Substitutions in a minibinder designed against a bacterial DNA polymerase beta domain protein region

The target was a DNA polymerase beta domain protein region from bacteria.

Target sequence: MAFKIKTIEDLKEFLKDYFKDKNVKIYLFGSRAYGNNSDFSDVDIAIDTEEDITECLTLLRYIIEESTLPYKVDFVDLKMAPHLKPIVYEKGQRWL

Starting binder sequence: NEIEKLLDLLDEEERDRFFKRVVEELKKSGHGNGDEVERAAYKQFRRFLEIMKRFLKRREEEQ

Predicted complex (target, then binder):
């Protein structure tokens, strides 16, 4: 049974619900945030949190991969990719 | 109970796919020994079912 998450706006609303009980910040980054994307560019999502989200991200990736969203979504825990923090904070679009 | 009703909505293939992918991913992340990974996967399965329940409820209200 597929989750009906069809648009990037649907994805944003789903993520707000998914993380409502966690202390996280979420940014769109990459070409879609910087204004140089195509209609089919990947969706790059950065998650900024002090919490261990390994299990949370594992489930999230499963749900999105099984959804109706026609884009590849890359979720990045900024703790595991600290080199991305400057560009995410400077140019990212805050979603949560 | 509601969890058992939600289990009836997922066929055996969907359940097997969930556990295979979630267990594999948790093992790769070094999330603990086999028992710890299995318990973590089961916890995520219960969360998955609760999210499905909220998603289905929202669709009913939008009709």
């Amino acid at each position: 049974m597929a989750f009906k998450i069809k648009t990037i706006e649907d994805l944003k609303e789903f993520l707000k619900d998914y993380f409502k009980d966690k202390n996280v910040k979420i940014y769109l980054f990459g070409s879609r945030a910087y204004g140089n994307n195509s209609d089919f560019s990947d969706v790059d999502i950065a998650i900024d949190t002090e919490e261990d989200i390994t299990e949370c991200l594992t489930l999230l990736r499963y749900i999105i991969e099984e959804s109706t969203l026609p884009y590849k979504v890359d979720f990045v825990d900024l703790k595991m990719a600290p080199h991305l923090k400057p560009i995410v904070y400077e140019k990212g679009q805050r979603w949560l | 109970n509601e969890i058992e009703k939600l289990l009836d909505l997922l066929d055996e293939e969907e359940r097997d796919r969930f556990f295979k992918r979630v267990v594999e991913e948790l093992k790769k992340s070094g999330h603990g020994n086999g028992d710890e990974v299995e318990r973590a996967a089961y916890k995520q399965f219960r969360r998955f079912l609760e999210i499905m329940k909220r998603f289905l409820k929202r669709r009913e209200e939008e009709q």

Every structure and binding outcome described here was computed rather than measured.

Round 1 put arginine in place of the binder's Glu25 and leucine in place of Gln44. The design was predicted to bind much more tightly and became the running best. Gln44, on helix 3, had hydrogen-bonded to target Glu55; leucine gave up that bond but lay against target Glu55, Thr58 and Leu59, plausibly burying more nonpolar surface. On helix 2, Arg25 kept the contact with target Thr58 and formed a salt bridge with target Glu65, although it also met the like-charged target Arg61. The two contributions could not be separated.

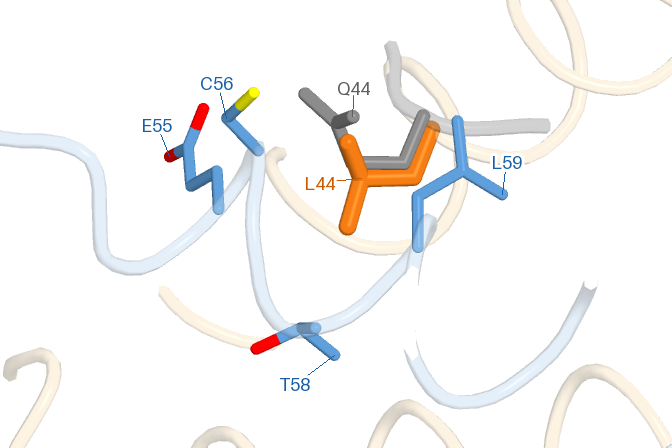
Leucine in place of Gln44 near target Glu55, Thr58 and Leu59, with the old side chain gray, the new one orange and target residues blue. In every panel, a dashed line is a polar contact in that particular model; the text counts only contacts that most of the models share.

Round 2 introduced tyrosine in place of Glu14, methionine in place of Arg21 and leucine in place of Arg47. Predicted binding was much weaker, and none was kept. Position 14 traded a hydrogen bond to the backbone of target Met1 for one to target Tyr62. Met21 still lay against that tyrosine but could not keep the salt bridge to target Glu66. Leu47 touched target Leu59 as arginine had. Lost polar interactions may have mattered, but no single substitution could be blamed.

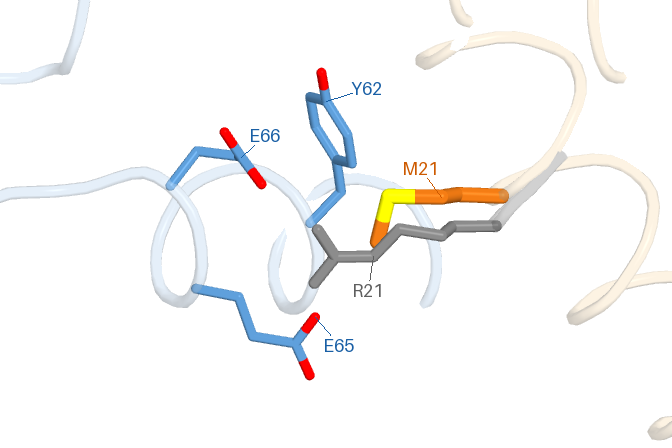
Methionine in place of Arg21, with target Tyr62, Glu65 and Glu66.

In round 3, proline in place of Phe18, valine in place of Ser29 and valine in place of Ile51 gave much weaker predicted binding and were discarded. The variant could not be placed reliably on the target. Previously, Phe18 had covered target Leu59 and Tyr62, Ile51 had sat among target Phe3, Phe14, Tyr18 and Ile63, and Ser29 had only grazed target Thr54. Shrinking two hydrophobic contacts was probably costly, and proline may also have distorted helix 2.

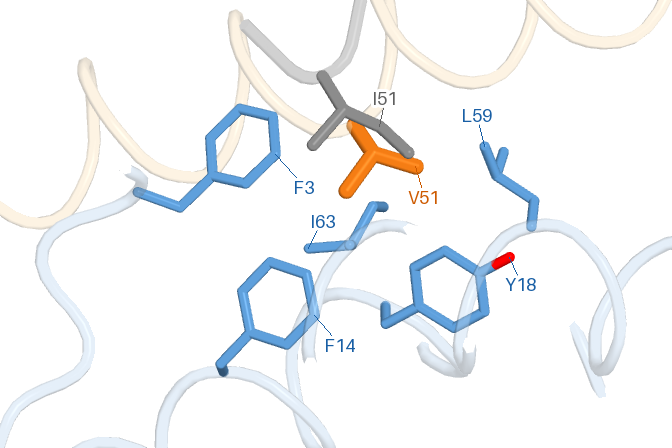
Valine in place of Ile51, with target Phe3, Phe14, Tyr18, Leu59 and Ile63.

Round 4 tested tyrosine in place of His31 and histidine in place of Phe55. This design was predicted to bind more tightly, and both substitutions were carried forward. In a binder loop, Tyr31 preserved the hydrogen bond and contact with target Glu55 while its larger ring also reached target Thr54. His55 stayed against target Phe3 and Lys4 and added a hydrogen bond to the latter's backbone, which a phenyl ring cannot make. Either addition could have helped.

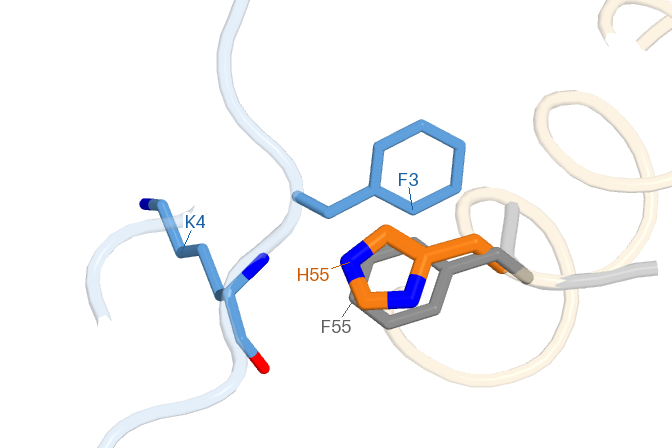
Histidine in place of Phe55, with target Phe3 and Lys4.

With tyrosine in place of Leu26 and valine in place of Phe48, the round 5 design was predicted to bind much more weakly and was set aside. No dependable model of the complex emerged. Leu26 had rested on target Thr58, and Phe48 had spanned target Phe3, Leu59, Tyr62 and Ile63. Valine was probably too short to cover that hydrophobic patch, though a bulky Tyr26 might also have interfered.

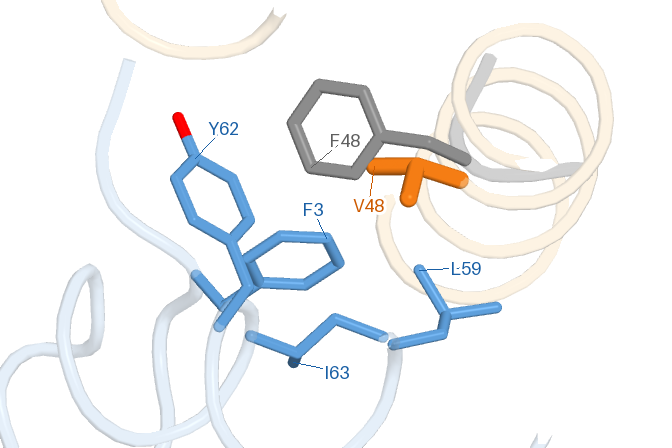
Valine in place of Phe48, with target Phe3, Leu59, Tyr62 and Ile63.

Round 6 combined lysine in place of Leu9, glutamate in place of Arg21 and isoleucine in place of His55. Binding was predicted to be much weaker, so the running best stood. Arg21 had formed salt bridges with target Glu65 and Glu66, whereas Glu21 brought a negative charge close to the latter, a likely source of repulsion. Ile55 retained target Phe3 but lost both the contact and the backbone hydrogen bond with target Lys4. Position 9 lost its marginal contact with target Met1.

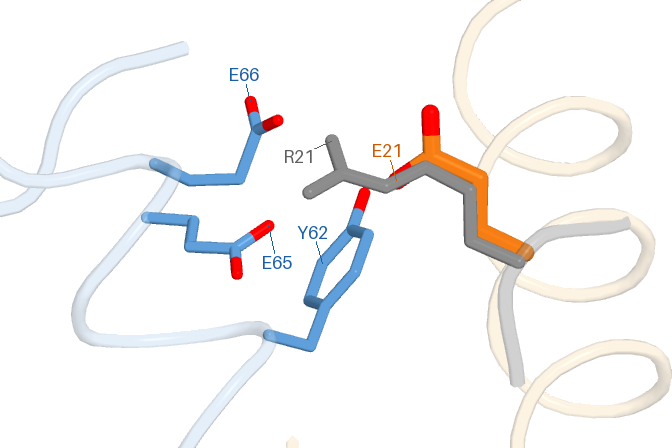
Glutamate in place of Arg21, with target Tyr62, Glu65 and Glu66.

Round 7 put isoleucine in place of both Arg15 and Arg47, and leucine in place of Ile51. The variant was predicted to bind much more weakly and was dropped. Its position on the target was too uncertain for contacts to explain the result. Beforehand, Arg15 had made no consistent target contact, Arg47 had leaned on target Leu59, and Ile51 had occupied the aromatic cluster around target Phe3 and Tyr18.

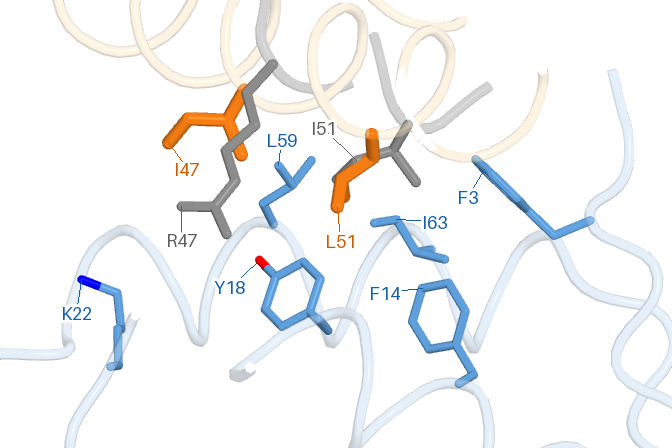
Leucine in place of Ile51 and isoleucine in place of Arg47, with target Phe3, Phe14, Tyr18, Lys22, Leu59 and Ile63.

Round 8 put phenylalanine in place of Leu10, tyrosine in place of Phe48 and leucine in place of Ile51. The variant was predicted to bind more tightly and became the running best. Tyr48 kept an aromatic ring against target Phe3, Leu59, Tyr62 and Ile63. Leu51 retained target Phe3 and Tyr18 but no longer reached target Phe14 or Ile63. Phe10 brushed target Met1, and binder Met52 gained a contact with target Ala2. The fit around the target's N-terminus may have improved, and Leu51 alone seemed unlikely to explain round 7.

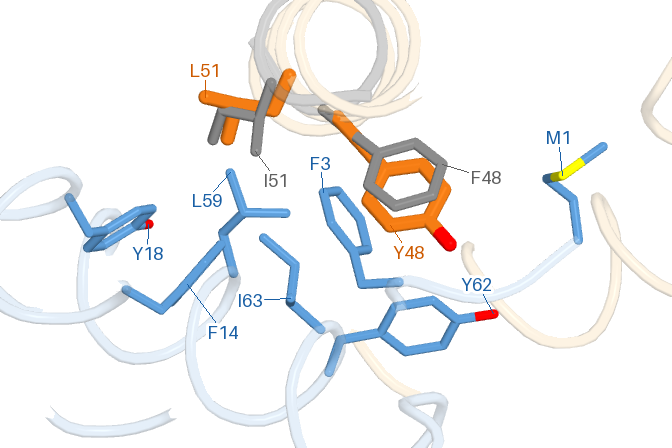
Tyrosine in place of Phe48 and leucine in place of Ile51, with target Phe3, Phe14, Tyr18, Leu59, Tyr62 and Ile63.

In round 9, aspartate in place of Arg25 and arginine in place of Ser29 left predicted binding about the same and were not adopted. Asp25 exchanged the salt bridge with target Glu65 for one with target Arg61 and hydrogen-bonded to target Thr58. Position 29, formerly at the edge of target Thr54, now carried a positive charge near target Arg61. Gains and losses may have cancelled, or these positions may have mattered little.

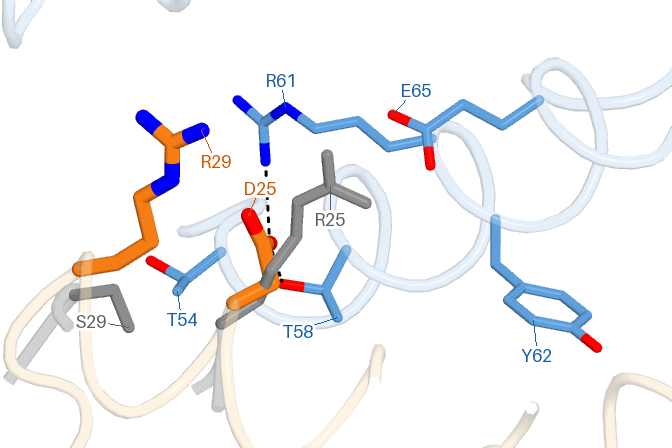
Aspartate in place of Arg25 and arginine in place of Ser29, with target Thr54, Thr58, Arg61 and Glu65.

Round 10 brought together aspartate in place of Arg25, valine in place of Ala40 and glutamate in place of Arg59. The design was predicted to bind about as tightly as the running best, which was retained. Here Asp25 only skimmed target Thr58, so the attraction to target Glu65 and the repulsion from target Arg61 disappeared together. Val40 made fuller contact with target Glu55 than alanine had. Glu59 lay against target Lys4, as arginine had, without forming a salt bridge.

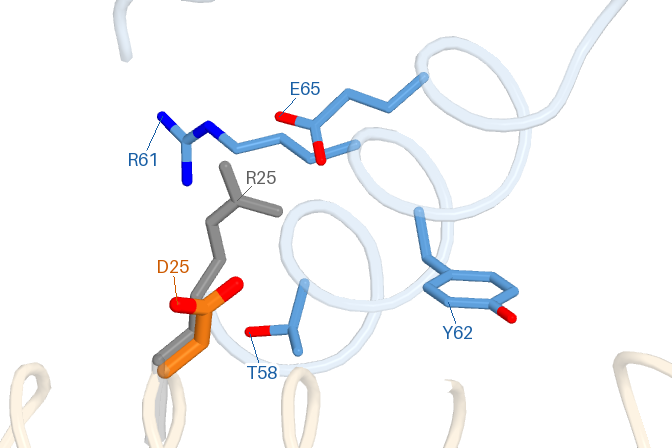
Aspartate in place of Arg25, with target Thr58, Arg61, Tyr62 and Glu65.

Round 11 tested phenylalanine in place of Leu9, proline in place of Arg47 and isoleucine in place of Leu56. Predicted binding fell sharply, and the design was discarded. Contact with target Met1 loosened at position 9 and grew at position 56, while Pro47 still touched target Leu59. Elsewhere, binder Arg17 and Val22 no longer rested on target Glu66 and Thr58, respectively. Proline lacks the backbone hydrogen that helices use for bonding, so it may have bent helix 3 and shifted the interface.

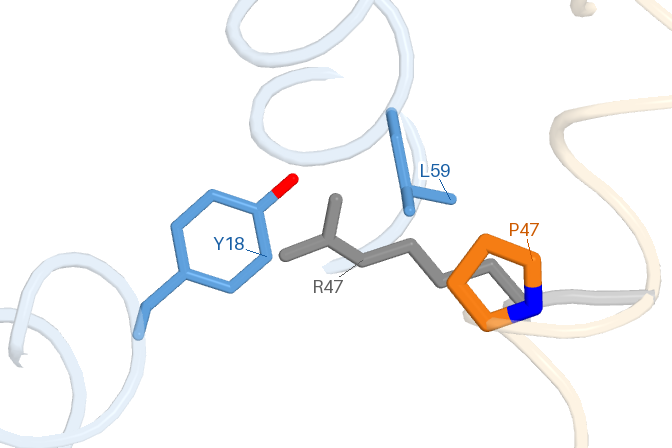
Proline in place of Arg47, with target Tyr18 and Leu59.

The round 12 design carried tyrosine in place of Arg21, methionine in place of Leu44 and glutamate in place of Arg59. Its predicted binding was essentially unchanged, and it was not taken forward. Tyr21 gave up arginine's salt bridges but lay along target Arg61, Tyr62 and Glu65 and hydrogen-bonded to that glutamate, which may have compensated. Binder Arg25 lost its own bridge to target Glu65. Met44 covered the same target residues as leucine, and Glu59 stayed beside target Lys4.

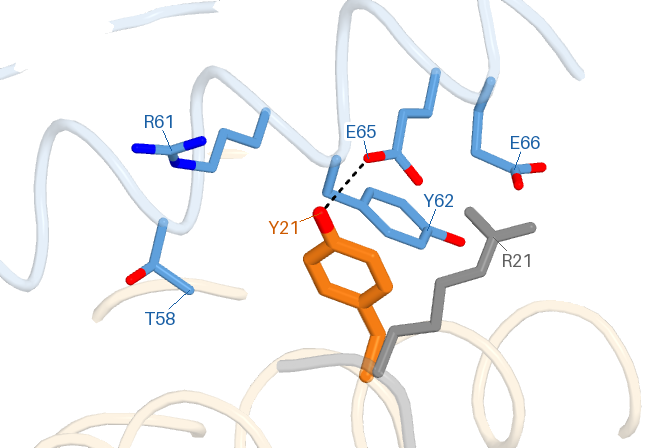
Tyrosine in place of Arg21, with target Arg61, Tyr62, Glu65 and Glu66.

Round 13 introduced isoleucine in place of Phe18 and glutamate in place of Leu56. The design was predicted to bind much more weakly and was not kept. Ile18 touched target Tyr62 but no longer reached target Leu59, and binder Val22 came away from target Thr58. Position 56 had only a glancing contact with target Met1 before and after. Together with round 3, this suggested a need for the large ring at position 18, although neither round isolated it.

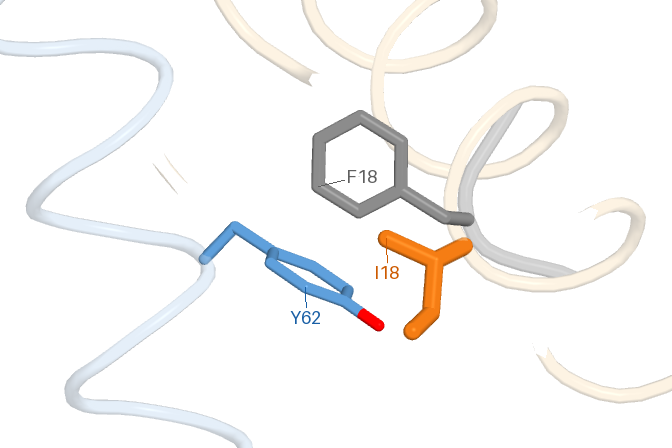
Isoleucine in place of Phe18 beside target Tyr62, with the old binder superimposed on the new pose.

In round 14, methionine in place of Leu6 and asparagine in place of Glu62 made no appreciable difference to predicted binding, and the running best stood. These residues, on binder helix 1 and at the end of helix 3, had no lasting contact with the target in either form, which probably explained the result.

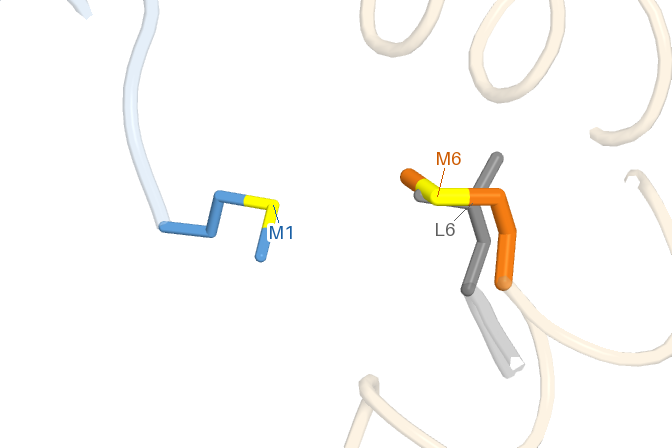
Methionine in place of Leu6, with target Met1.

Round 15 paired aspartate in place of Arg25 with valine in place of Ala40. Predicted binding matched that of the running best fairly closely, and neither was retained. Asp25 again grazed target Thr58 and Val40 met target Glu55, while binder Leu44 lost contact with target Leu59. Round 10 had differed only by Glu59, so the charge at that binder position appeared to matter little.

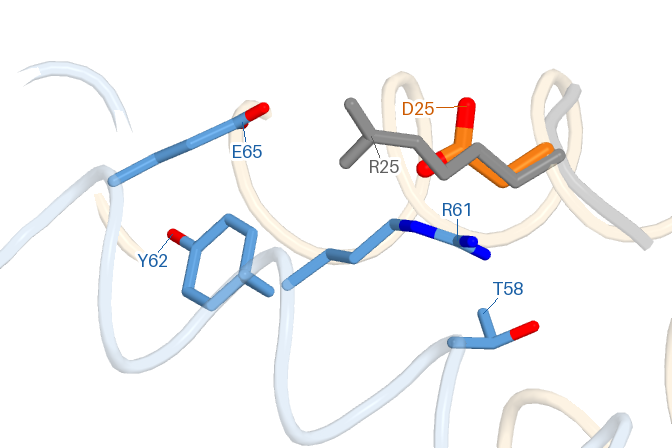
Aspartate in place of Arg25, shown beside target Thr58, Arg61, Tyr62 and Glu65.

With serine in place of Val23 and aspartate in place of Arg25, the round 16 design was predicted to bind about equally well and was not adopted. Position 23 did not engage the target with either side chain, and Asp25 made only light contact with target Thr58. The repeated tolerance of this charge reversal suggested that Arg25 offered little net benefit in this background.

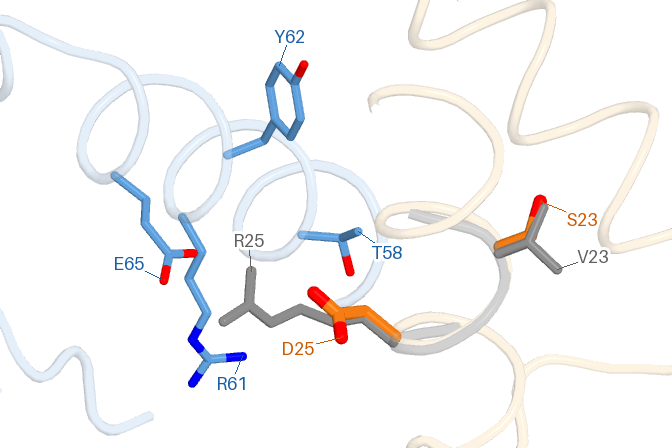
Aspartate in place of Arg25 and serine in place of Val23, with target Thr58, Arg61, Tyr62 and Glu65.

Round 17 combined tyrosine in place of Arg21, alanine in place of Leu26 and asparagine in place of Ser29. The variant was predicted to bind much more weakly and was rejected. Tyr21 lay along target Thr58, Arg61, Tyr62 and Glu65 without the hydrogen bond seen in round 12, and Asn29 remained at the fringe of target Thr54. Binder Ala26 and Val22 lost contact with target Thr58, and binder Tyr31 no longer rested on target Glu55. Because Tyr21 had been tolerated earlier, shortening Leu26 was the likelier cause, though this was not tested alone.

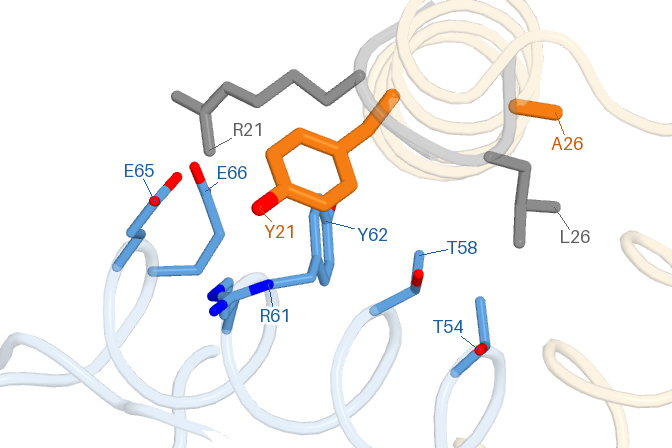
Tyrosine in place of Arg21 and alanine in place of Leu26, with target Thr54, Thr58, Arg61, Tyr62, Glu65 and Glu66.

The best design overall came from round 8. It carried Phe10, Arg25, Tyr31, Leu44, Tyr48, Leu51 and His55, had a confidently modelled interface, and was predicted to bind much more tightly than the starting binder.

Final binder sequence: NEIEKLLDLFDEEERDRFFKRVVERLKKSGYGNGDEVERAAYKLFRRYLELMKRHLKRREEEQ

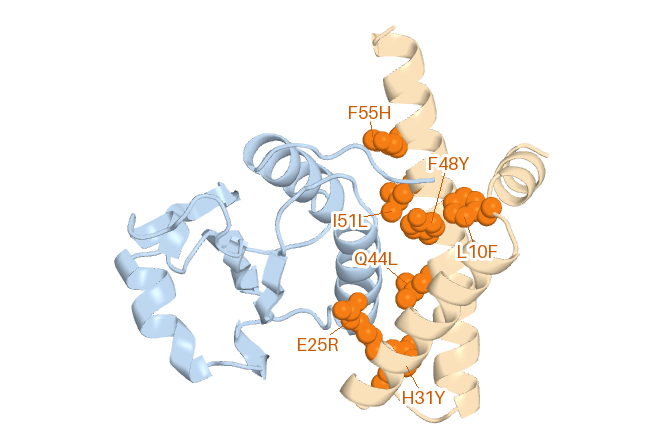
The whole final complex, with the target pale blue, the binder pale orange and side chains that differ from the start as orange spheres.

Taken together, the predictions favored a hydrophobic face on binder helices 2 and 3 covering target Phe3, Tyr18, Thr58, Leu59, Tyr62 and Ile63. On the binder, this meant aromatic rings at positions 18 and 48, leucine or methionine at 44, leucine at 26, and leucine or isoleucine at 51. Around that core they favored rings that could also hydrogen-bond, with Tyr31 at target Glu55 and His55 at the backbone of target Lys4. Position 21 suited arginine facing target Glu65 and Glu66, with tyrosine tolerated in one combination, while binder Arg17, Lys43 and Arg54 supplied further salt bridges that were never varied. Binder positions 25 and 59 accepted either charge.

The predictions disfavored designs with proline in the interface helices, smaller side chains at positions 18, 26 or 48, an acid at 21, or isoleucine at 55. Every design that replaced binder Arg47 also fared much worse, for reasons its contacts did not reveal. Because substitutions were always made in groups, these preferences remained inferences from the combinations tried.